Q: What are the two sequences?

A: The target is the ATP synthase epsilon chain from Eubacteriales: MAEAKIRLRIVTPSKELYNDNADMVIMRGTSGDIGVLKGHQPLTTTLGYGLLKIKNGEKELISTLFGGFVDVQPDVITIITDSAEWLDDIDIKRAEDAKKRAEERLNSKDANIDFLRAELALKRANLRINSKR

The starting binder is a nanobody: QVQLVESGGGLVQAGGSLRLSCAASGFTSDDAYFGWYRQAPGKEREFVAAIHRSRDSRYYADSVKGRFTISRDNAKNTVYLQMNSLKPEDTAVYYCAVYIIKNSGNRKVKPYWGQGTQVTVSS

The two are predicted to dock like this:
Amino acid sequence: MAEAKIRLRIVTPSKELYNDNADMVIMRGTSGDIGVLKGHQPLTTTLGYGLLKIKNGEKELISTLFGGFVDVQPDVITIITDSAEWLDDIDIKRAEDAKKRAEERLNSKDANIDFLRAELALKRANLRINSKR
Amino acid sequence: QVQLVESGGGLVQAGGSLRLSCAASGFTSDDAYFGWYRQAPGKEREFVAAIHRSRDSRYYADSVKGRFTISRDNAKNTVYLQMNSLKPEDTAVYYCAVYIIKNSGNRKVKPYWGQGTQVTVSS
């Protein structure tokens, strides 16, 4: 029944990725996963790097979700994220190439390497690759 | 046409405070989010804080929580970032952005950005 659903809106810098109902939304905050159902108390938080899972009826939709914030209200969730990509849209070859580049940077002895940025790039690549399994 | 103009940046000693302003024009939607982002040299742009235009919904990155406060003045269509207890790692160009949320599910939505204002925190 529609009464058990919450409106979910997901916006990236280039497009609106999703604007429909959901039974449940699971996303990665900076300190762990956050699960939201209809009626959840208002919640304001930033998003980490991980997967977004949307349950809507019998379907489960999965997207990468890399950074941003979420506005949880009792009847609507709005996610504004820097990067989101549906599981089916992920280019595995490109993700494997990005992983290789990140690993090379992490193994470098170059003092100018920003190791934090390289670790985040590796995490993004691994999340993309692993989401296809 | 949407315009965003930041001001209030500058040089400040560690432990000091600055207040950034972002004056907005060219839109009327109440379902919008103002955001502050920052980019330090050699780093990716990162989220700092956001506020909904009409609701009392406020969002902060963990790195600034408790030190920075976002607020708005809807009569002036202006959003503010009060930055207290500044640290050298807060040094960056700070950008104001607005996301205007529309009711249509298939329309492109993208943020509008200001030109940025430099904040430099010396030790």

Q: Where does the nanobody sit?

A: Mainly against a face of beta strands that includes the target's Arg9, Val11, Phe69, Asp71, Thr78 and Ile80, with Pro13 on an adjoining loop. All three of its binding loops, CDR1 to CDR3, take part, as does some framework. Numbering is sequential along each chain. All structures and binding effects here are computed, not measured.

Q: Taking this nanobody as the baseline, what happens with arginine in place of Tyr33, glycine in place of Tyr99 and leucine in place of Pro111?

A: Predicted affinity is far lower. In the baseline, Tyr33 of CDR1 lies against the target's Phe69, Asp71, Thr78 and Ile80 and hydrogen-bonds to Asp71. In CDR3, Tyr99 covers the target's Val11 and Ile80, and Pro111 meets its Pro13. The new design has no reliable placement, so its contacts are unknown, but losing two aromatic rings plausibly costs much packing.

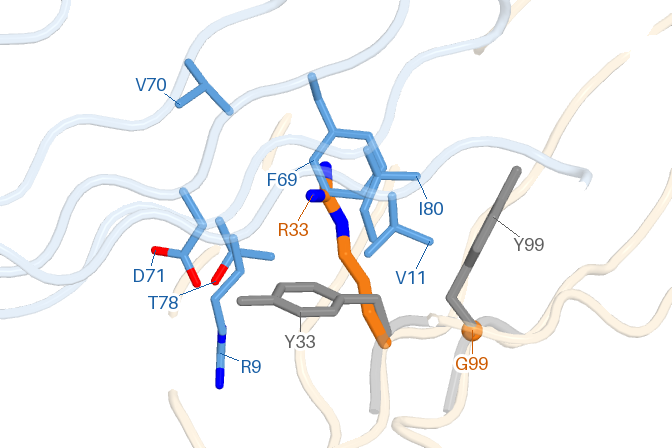
Arginine in place of Tyr33 and glycine in place of Tyr99, overlaid on the baseline pose, with old side chains gray, new ones orange and target residues, including Val11, Phe69 and Ile80, blue. In every panel, a dashed line is a polar contact in that particular model; only those that persist from model to model count as bonds in the text.

Q: What about tyrosine in place of Ser57, in CDR2, and glutamine in place of Pro111?

A: The pair is predicted to impair binding severely, leaving the docking uncertain. Ser57 has no stable contact, while Pro111 touches the target's Pro13. A bulky ring may crowd CDR2, or glutamine may loosen CDR3.

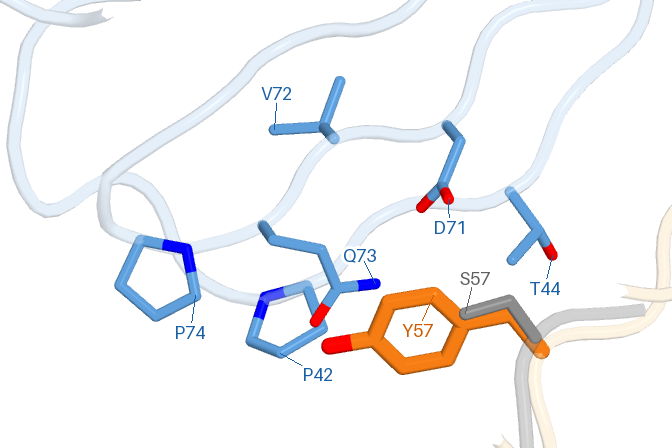
Tyrosine in place of Ser57, overlaid on the baseline pose near the target's Thr44, Asp71 and Gln73.

Q: And glutamate in place of both Tyr33 and CDR2's Arg58?

A: The predicted effect is strongly negative, with no dependable pose. Arg58 has no lasting contact to lose. Glutamate at 33, however, would put a negative charge beside the target's Asp71 and remove the ring from its Phe69, a likely mismatch.

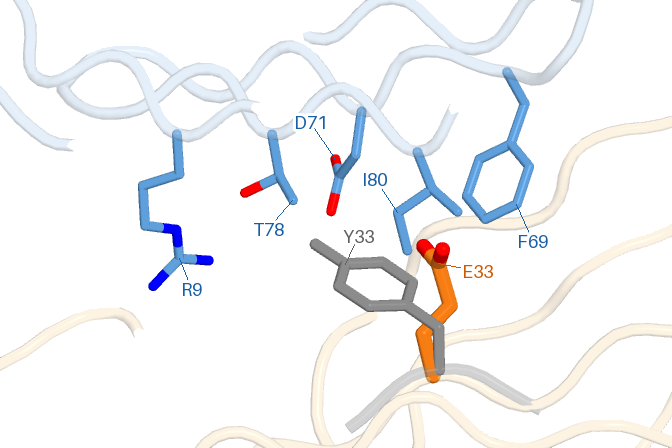
Glutamate in place of Tyr33, overlaid on the baseline pose by the target's Phe69 and Asp71.

Q: Suppose isoleucine goes in place of Tyr33, and arginine in place of Lys102 in CDR3?

A: This is expected to reduce affinity sharply. Lys102 makes no consistent contact, and arginine keeps its charge. Isoleucine is hydrophobic but lacks tyrosine's reach and its hydroxyl for the target's Asp71. That may be why no clear binding mode emerges.

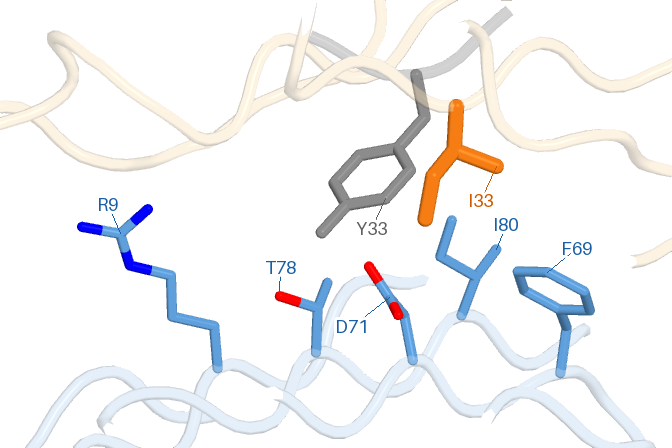
Isoleucine in place of Tyr33, with the target's Phe69, Asp71 and Ile80.

Q: How does CDR1 take asparagine in place of Asp31 and tryptophan in place of Tyr33?

A: Predicted affinity is much lower, and the pose is unresolved. Asparagine lacks the charge for Asp31's salt bridge to the target's Arg9. Tryptophan stays aromatic, but is larger and has no hydroxyl. Either could be responsible.

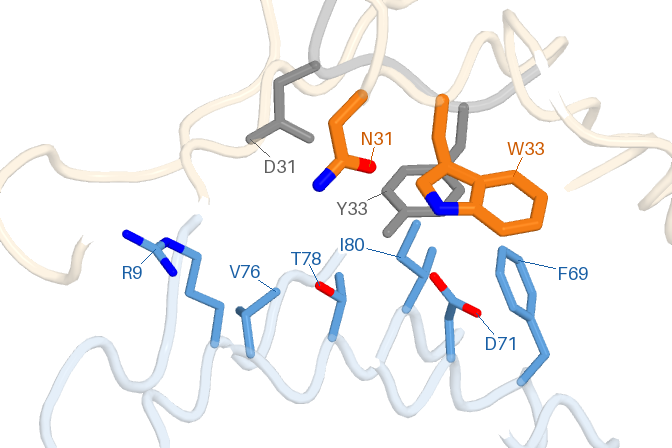
Asparagine in place of Asp31 and tryptophan in place of Tyr33, beside the target's Arg9, Phe69 and Asp71.

Q: What follows from isoleucine in place of Arg55 in CDR2 and histidine in place of Gly105 in CDR3?

A: The design is predicted to impair binding. Arg55 forms a salt bridge with the target's Asp71 and rests against its Gln73, whereas Gly105 has no regular partner. The new placement is uncertain, but isoleucine cannot pair with a charge, a plausible cost.

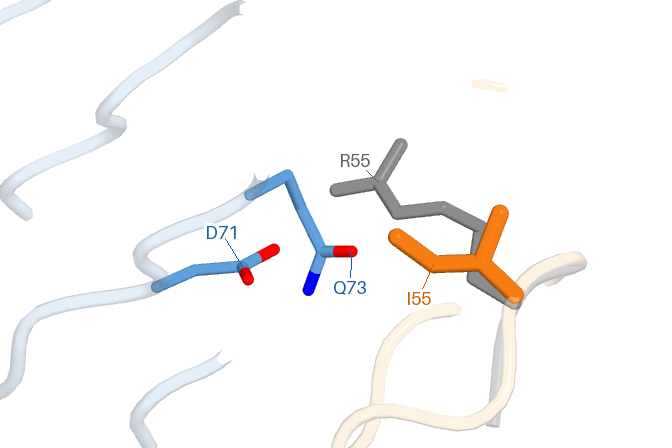
Isoleucine in place of Arg55, overlaid on the baseline pose by the target's Asp71 and Gln73.

Q: Within CDR3, what about histidine in place of Arg107 and tyrosine in place of Pro111?

A: Predicted affinity is about the same, and the baseline stays. Tyr111 trades proline's contact with the target's Pro13 for packing on its Val11 and Lys15, plus a hydrogen bond to the Lys15 backbone. Arg107 has no firm contact, and histidine only grazes the target's Arg9, Glu16 and Asn19. Framework Lys43 also leaves the target's Arg117, so gains and losses may cancel.

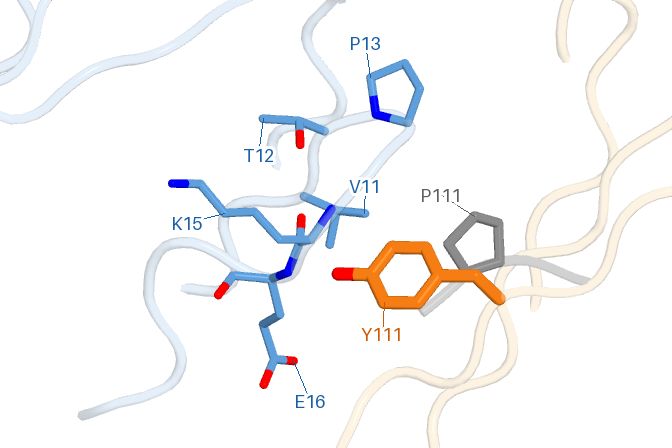
Tyrosine in place of Pro111, with the old binder overlaid on the new pose near the target's Val11, Pro13 and Lys15.

Q: And histidine in place of Tyr99 with phenylalanine in place of Gly105?

A: The predicted effect is large and negative, without a trustworthy pose. Histidine is smaller and more polar than tyrosine, probably a poorer cover for the target's Val11 and Ile80. Gly105 has no contact to give up, but phenylalanine could restrict the loop.

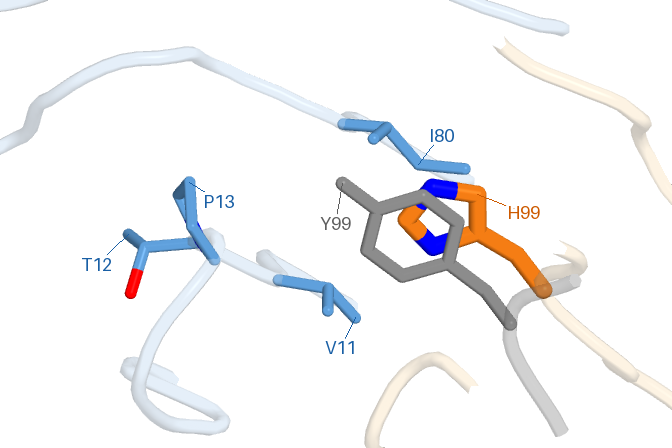
Histidine in place of Tyr99, near the target's Val11, Pro13 and Ile80.

Q: What does CDR3 do with tyrosine in place of Ser104 and threonine in place of Gly105?

A: Predicted binding is essentially unchanged, so neither is kept. Neither original residue engages the target steadily. Tyr104 merely brushes the target's Glu16 and Thr105 finds no partner, suggesting that this stretch has room for larger side chains.

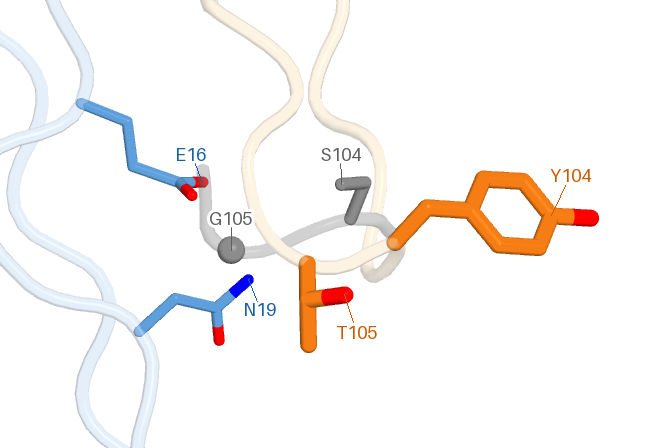
Tyrosine in place of Ser104 and threonine in place of Gly105, with the target's Glu16 and Asn19.

Q: What about phenylalanine in place of Ser29 in CDR1, with arginine in place of Lys108 and alanine in place of Val109 in CDR3?

A: Together they are expected to reduce affinity. Of the original three, only Val109 has a stable contact, with the target's Val11. Alanine may be too short to keep it, though the pose is too uncertain to tell.

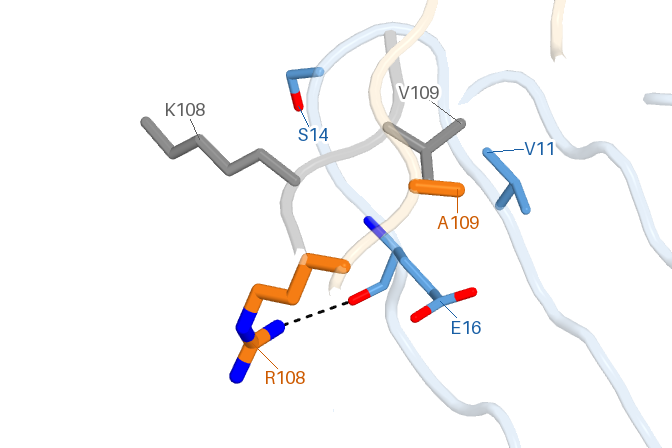
Arginine in place of Lys108 and alanine in place of Val109, near the target's Val11, Ser14 and Glu16.

Q: And tryptophan in place of Val109 with tyrosine in place of Lys110?

A: This is expected to enhance affinity, and both mutations enter the baseline. Trp109 keeps valine's contact with the target's Val11 and extends to its Arg9. A broad ring suits both a hydrophobic side chain and arginine's long stem. Position 110 makes no steady contact before or after, so tryptophan is the likelier contributor, though it is not tested alone.

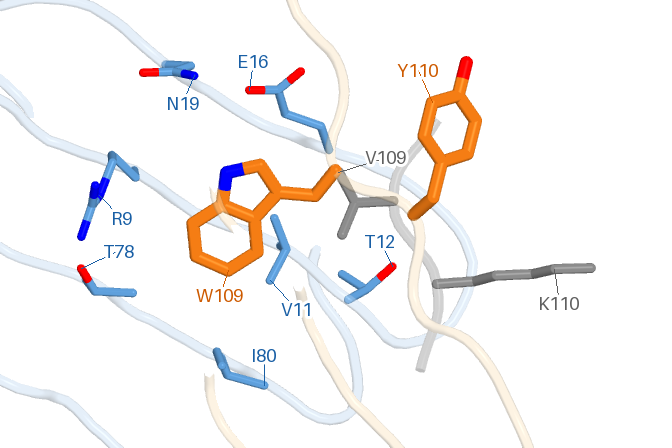
Tryptophan in place of Val109 and tyrosine in place of Lys110, with the target's Arg9, Val11 and Glu16.

Q: On that baseline, what about arginine in place of both Lys108 and Pro111?

A: Predicted affinity is far lower, with no settled placement. Lys108 has no stable partner, and its charge is preserved. At 111, a long charged chain replaces a compact ring against the target's nonpolar Pro13, which seems the more disruptive change.

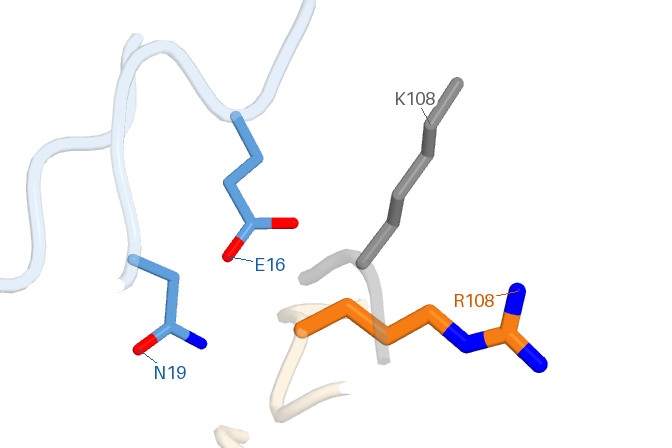
Arginine in place of Lys108, overlaid on the baseline pose near the target's Glu16 and Asn19.

Q: And tyrosine in place of Lys108 with leucine in place of Pro111?

A: These are predicted to impair binding greatly, and the docking is unreliable. Only Pro111 has a contact at stake, again with the target's Pro13. Leucine is nonpolar too, so shape may matter, but tyrosine's earlier tolerance at 111 argues against a strict need for proline. Tyr108 could also be the cause.

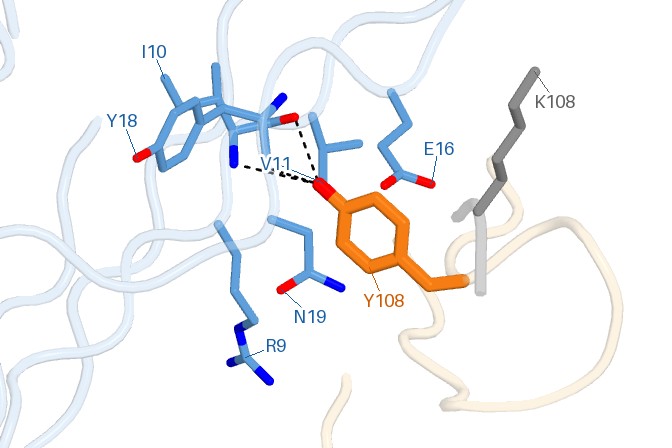
Tyrosine in place of Lys108, near the target's Arg9, Val11 and Glu16.

Q: What happens with asparagine in place of Asp31 and arginine in place of Lys108?

A: The predicted effect is heavily negative, and no convincing pose appears. The mutation at 108 is conservative and removes no regular contact. Suspicion falls on the lost salt bridge between Asp31 and the target's Arg9, as in the earlier design with Asn31.

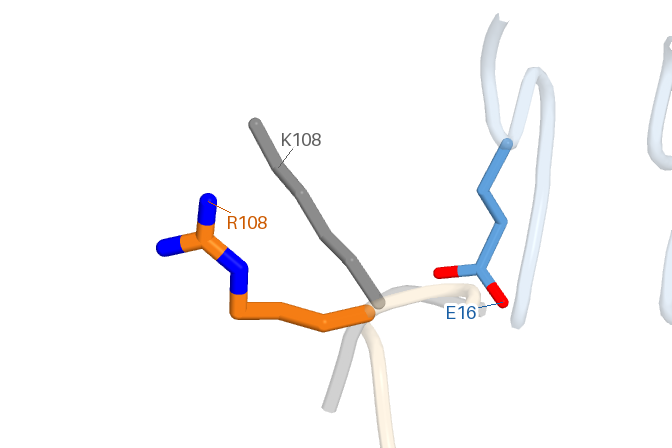
Arginine in place of Lys108, beside the target's Glu16.

Q: What about arginine in place of Lys108, alanine in place of Trp109 and arginine in place of Pro111?

A: The combination is expected to reduce affinity steeply. It removes the ring lying on the target's Arg9 and Val11 and the proline facing its Pro13, and the pose is indeterminate. The two arginines already fare badly together, so alanine's share is unknown.

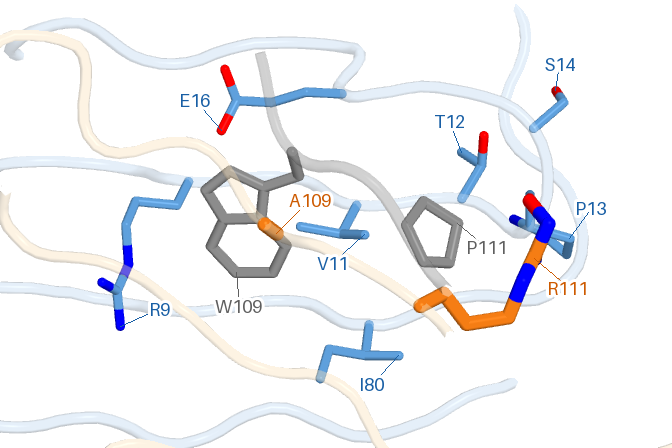
Alanine in place of Trp109 and arginine in place of Pro111, with the target's Arg9, Val11 and Pro13.

Q: And glutamine in place of Tyr99 with glycine in place of Ser104?

A: Predicted affinity is much lower, with the placement in doubt. In this baseline Tyr99 spans the target's Val11, Pro13 and Ile80, while Ser104 has no fixed partner. Like glycine and histidine before it, glutamine probably covers this hydrophobic patch poorly.

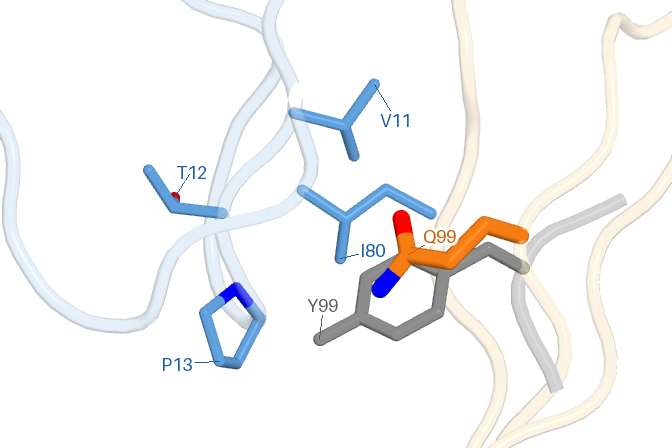
Glutamine in place of Tyr99, by the target's Val11, Pro13 and Ile80.

Q: In CDR3, what about phenylalanine in place of Ile101, glycine in place of Arg107 and arginine in place of Lys108?

A: The design is predicted to improve binding and becomes the baseline. Ile101 meets only the target's Arg9, whereas Phe101 also reaches its Val11 and Thr78, and Trp109 gives up its Arg9 contact. Gly107 loses arginine's faint touch on the target's Glu16 and Asn19, and position 108 still has no steady partner. The wider aromatic coverage may explain the gain, though the mutations are not separated. Arg108 is evidently tolerable here.

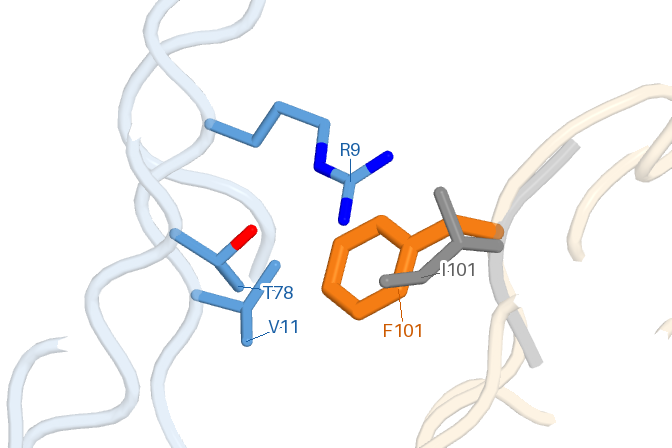
Phenylalanine in place of Ile101, with the target's Arg9, Val11 and Thr78.

Q: And alanine in place of Ser57 with lysine in place of Tyr110?

A: The predicted effect is positive, and both are kept. Ser57 skims the target's Thr44, Asp71 and Gln73, and alanine skims only Thr44. Lys110, the starting residue restored, lightly touches the target's Ser14, where tyrosine has no stable contact. These slight contacts hardly explain the gain, but CDR3 may settle better. Tyr99 regains the target's Pro13, Ser104 hydrogen-bonds to its Asn19, and the Gly105 backbone bonds to its Glu16.

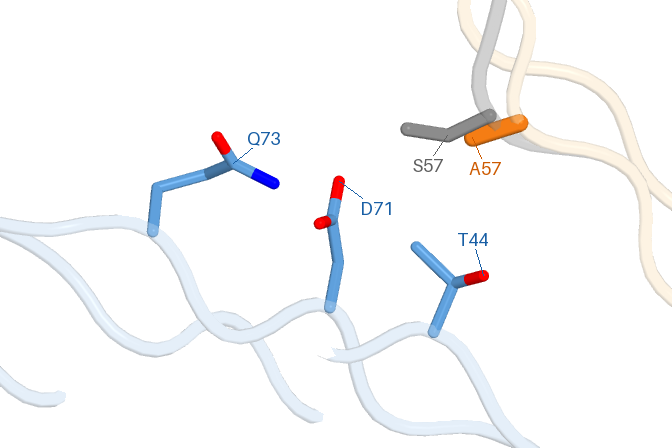
Alanine in place of Ser57, near the target's Thr44, Asp71 and Gln73.

Q: Which design is best overall?

A: That last one, with a confidently modelled interface and far higher predicted affinity than the start. It carries the new residues Ala57, Phe101, Gly107, Arg108 and Trp109: QVQLVESGGGLVQAGGSLRLSCAASGFTSDDAYFGWYRQAPGKEREFVAAIHRSRDARYYADSVKGRFTISRDNAKNTVYLQMNSLKPEDTAVYYCAVYIFKNSGNGRWKPYWGQGTQVTVSS

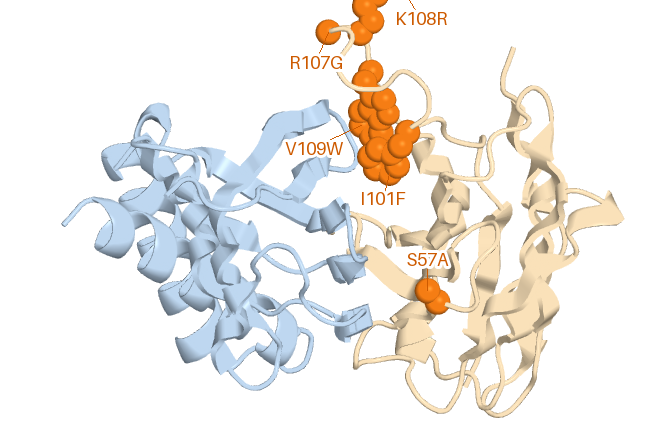
The final complex, with the target pale blue, the binder pale orange and side chains that differ from the start as orange spheres.

Q: What does this target want from a binder?

A: The predictions favor aromatic cover over its strands. The binder's Tyr33, Phe47 and Tyr59 gather around the target's Phe69, while Tyr99, Phe101 and Trp109 share its Val11. The binder's Pro111, Tyr37 and Trp113 meet the target's Pro13.

They also favor matched charges: binder Asp31 for target Arg9, and binder Arg55, with the Tyr33 hydroxyl, for target Asp71. In the final model, framework Lys43, Glu44 and Glu46 pair with the target's Asp114, Arg124 and Arg117, respectively, though none of these is tested by mutation.

The predictions disfavor replacing either Tyr33 or Tyr99, neutralizing Asp31 or Arg55, shrinking position 109 to alanine, and putting leucine, glutamine or arginine at 111. Every design combines mutations, so these preferences for individual positions remain inferences.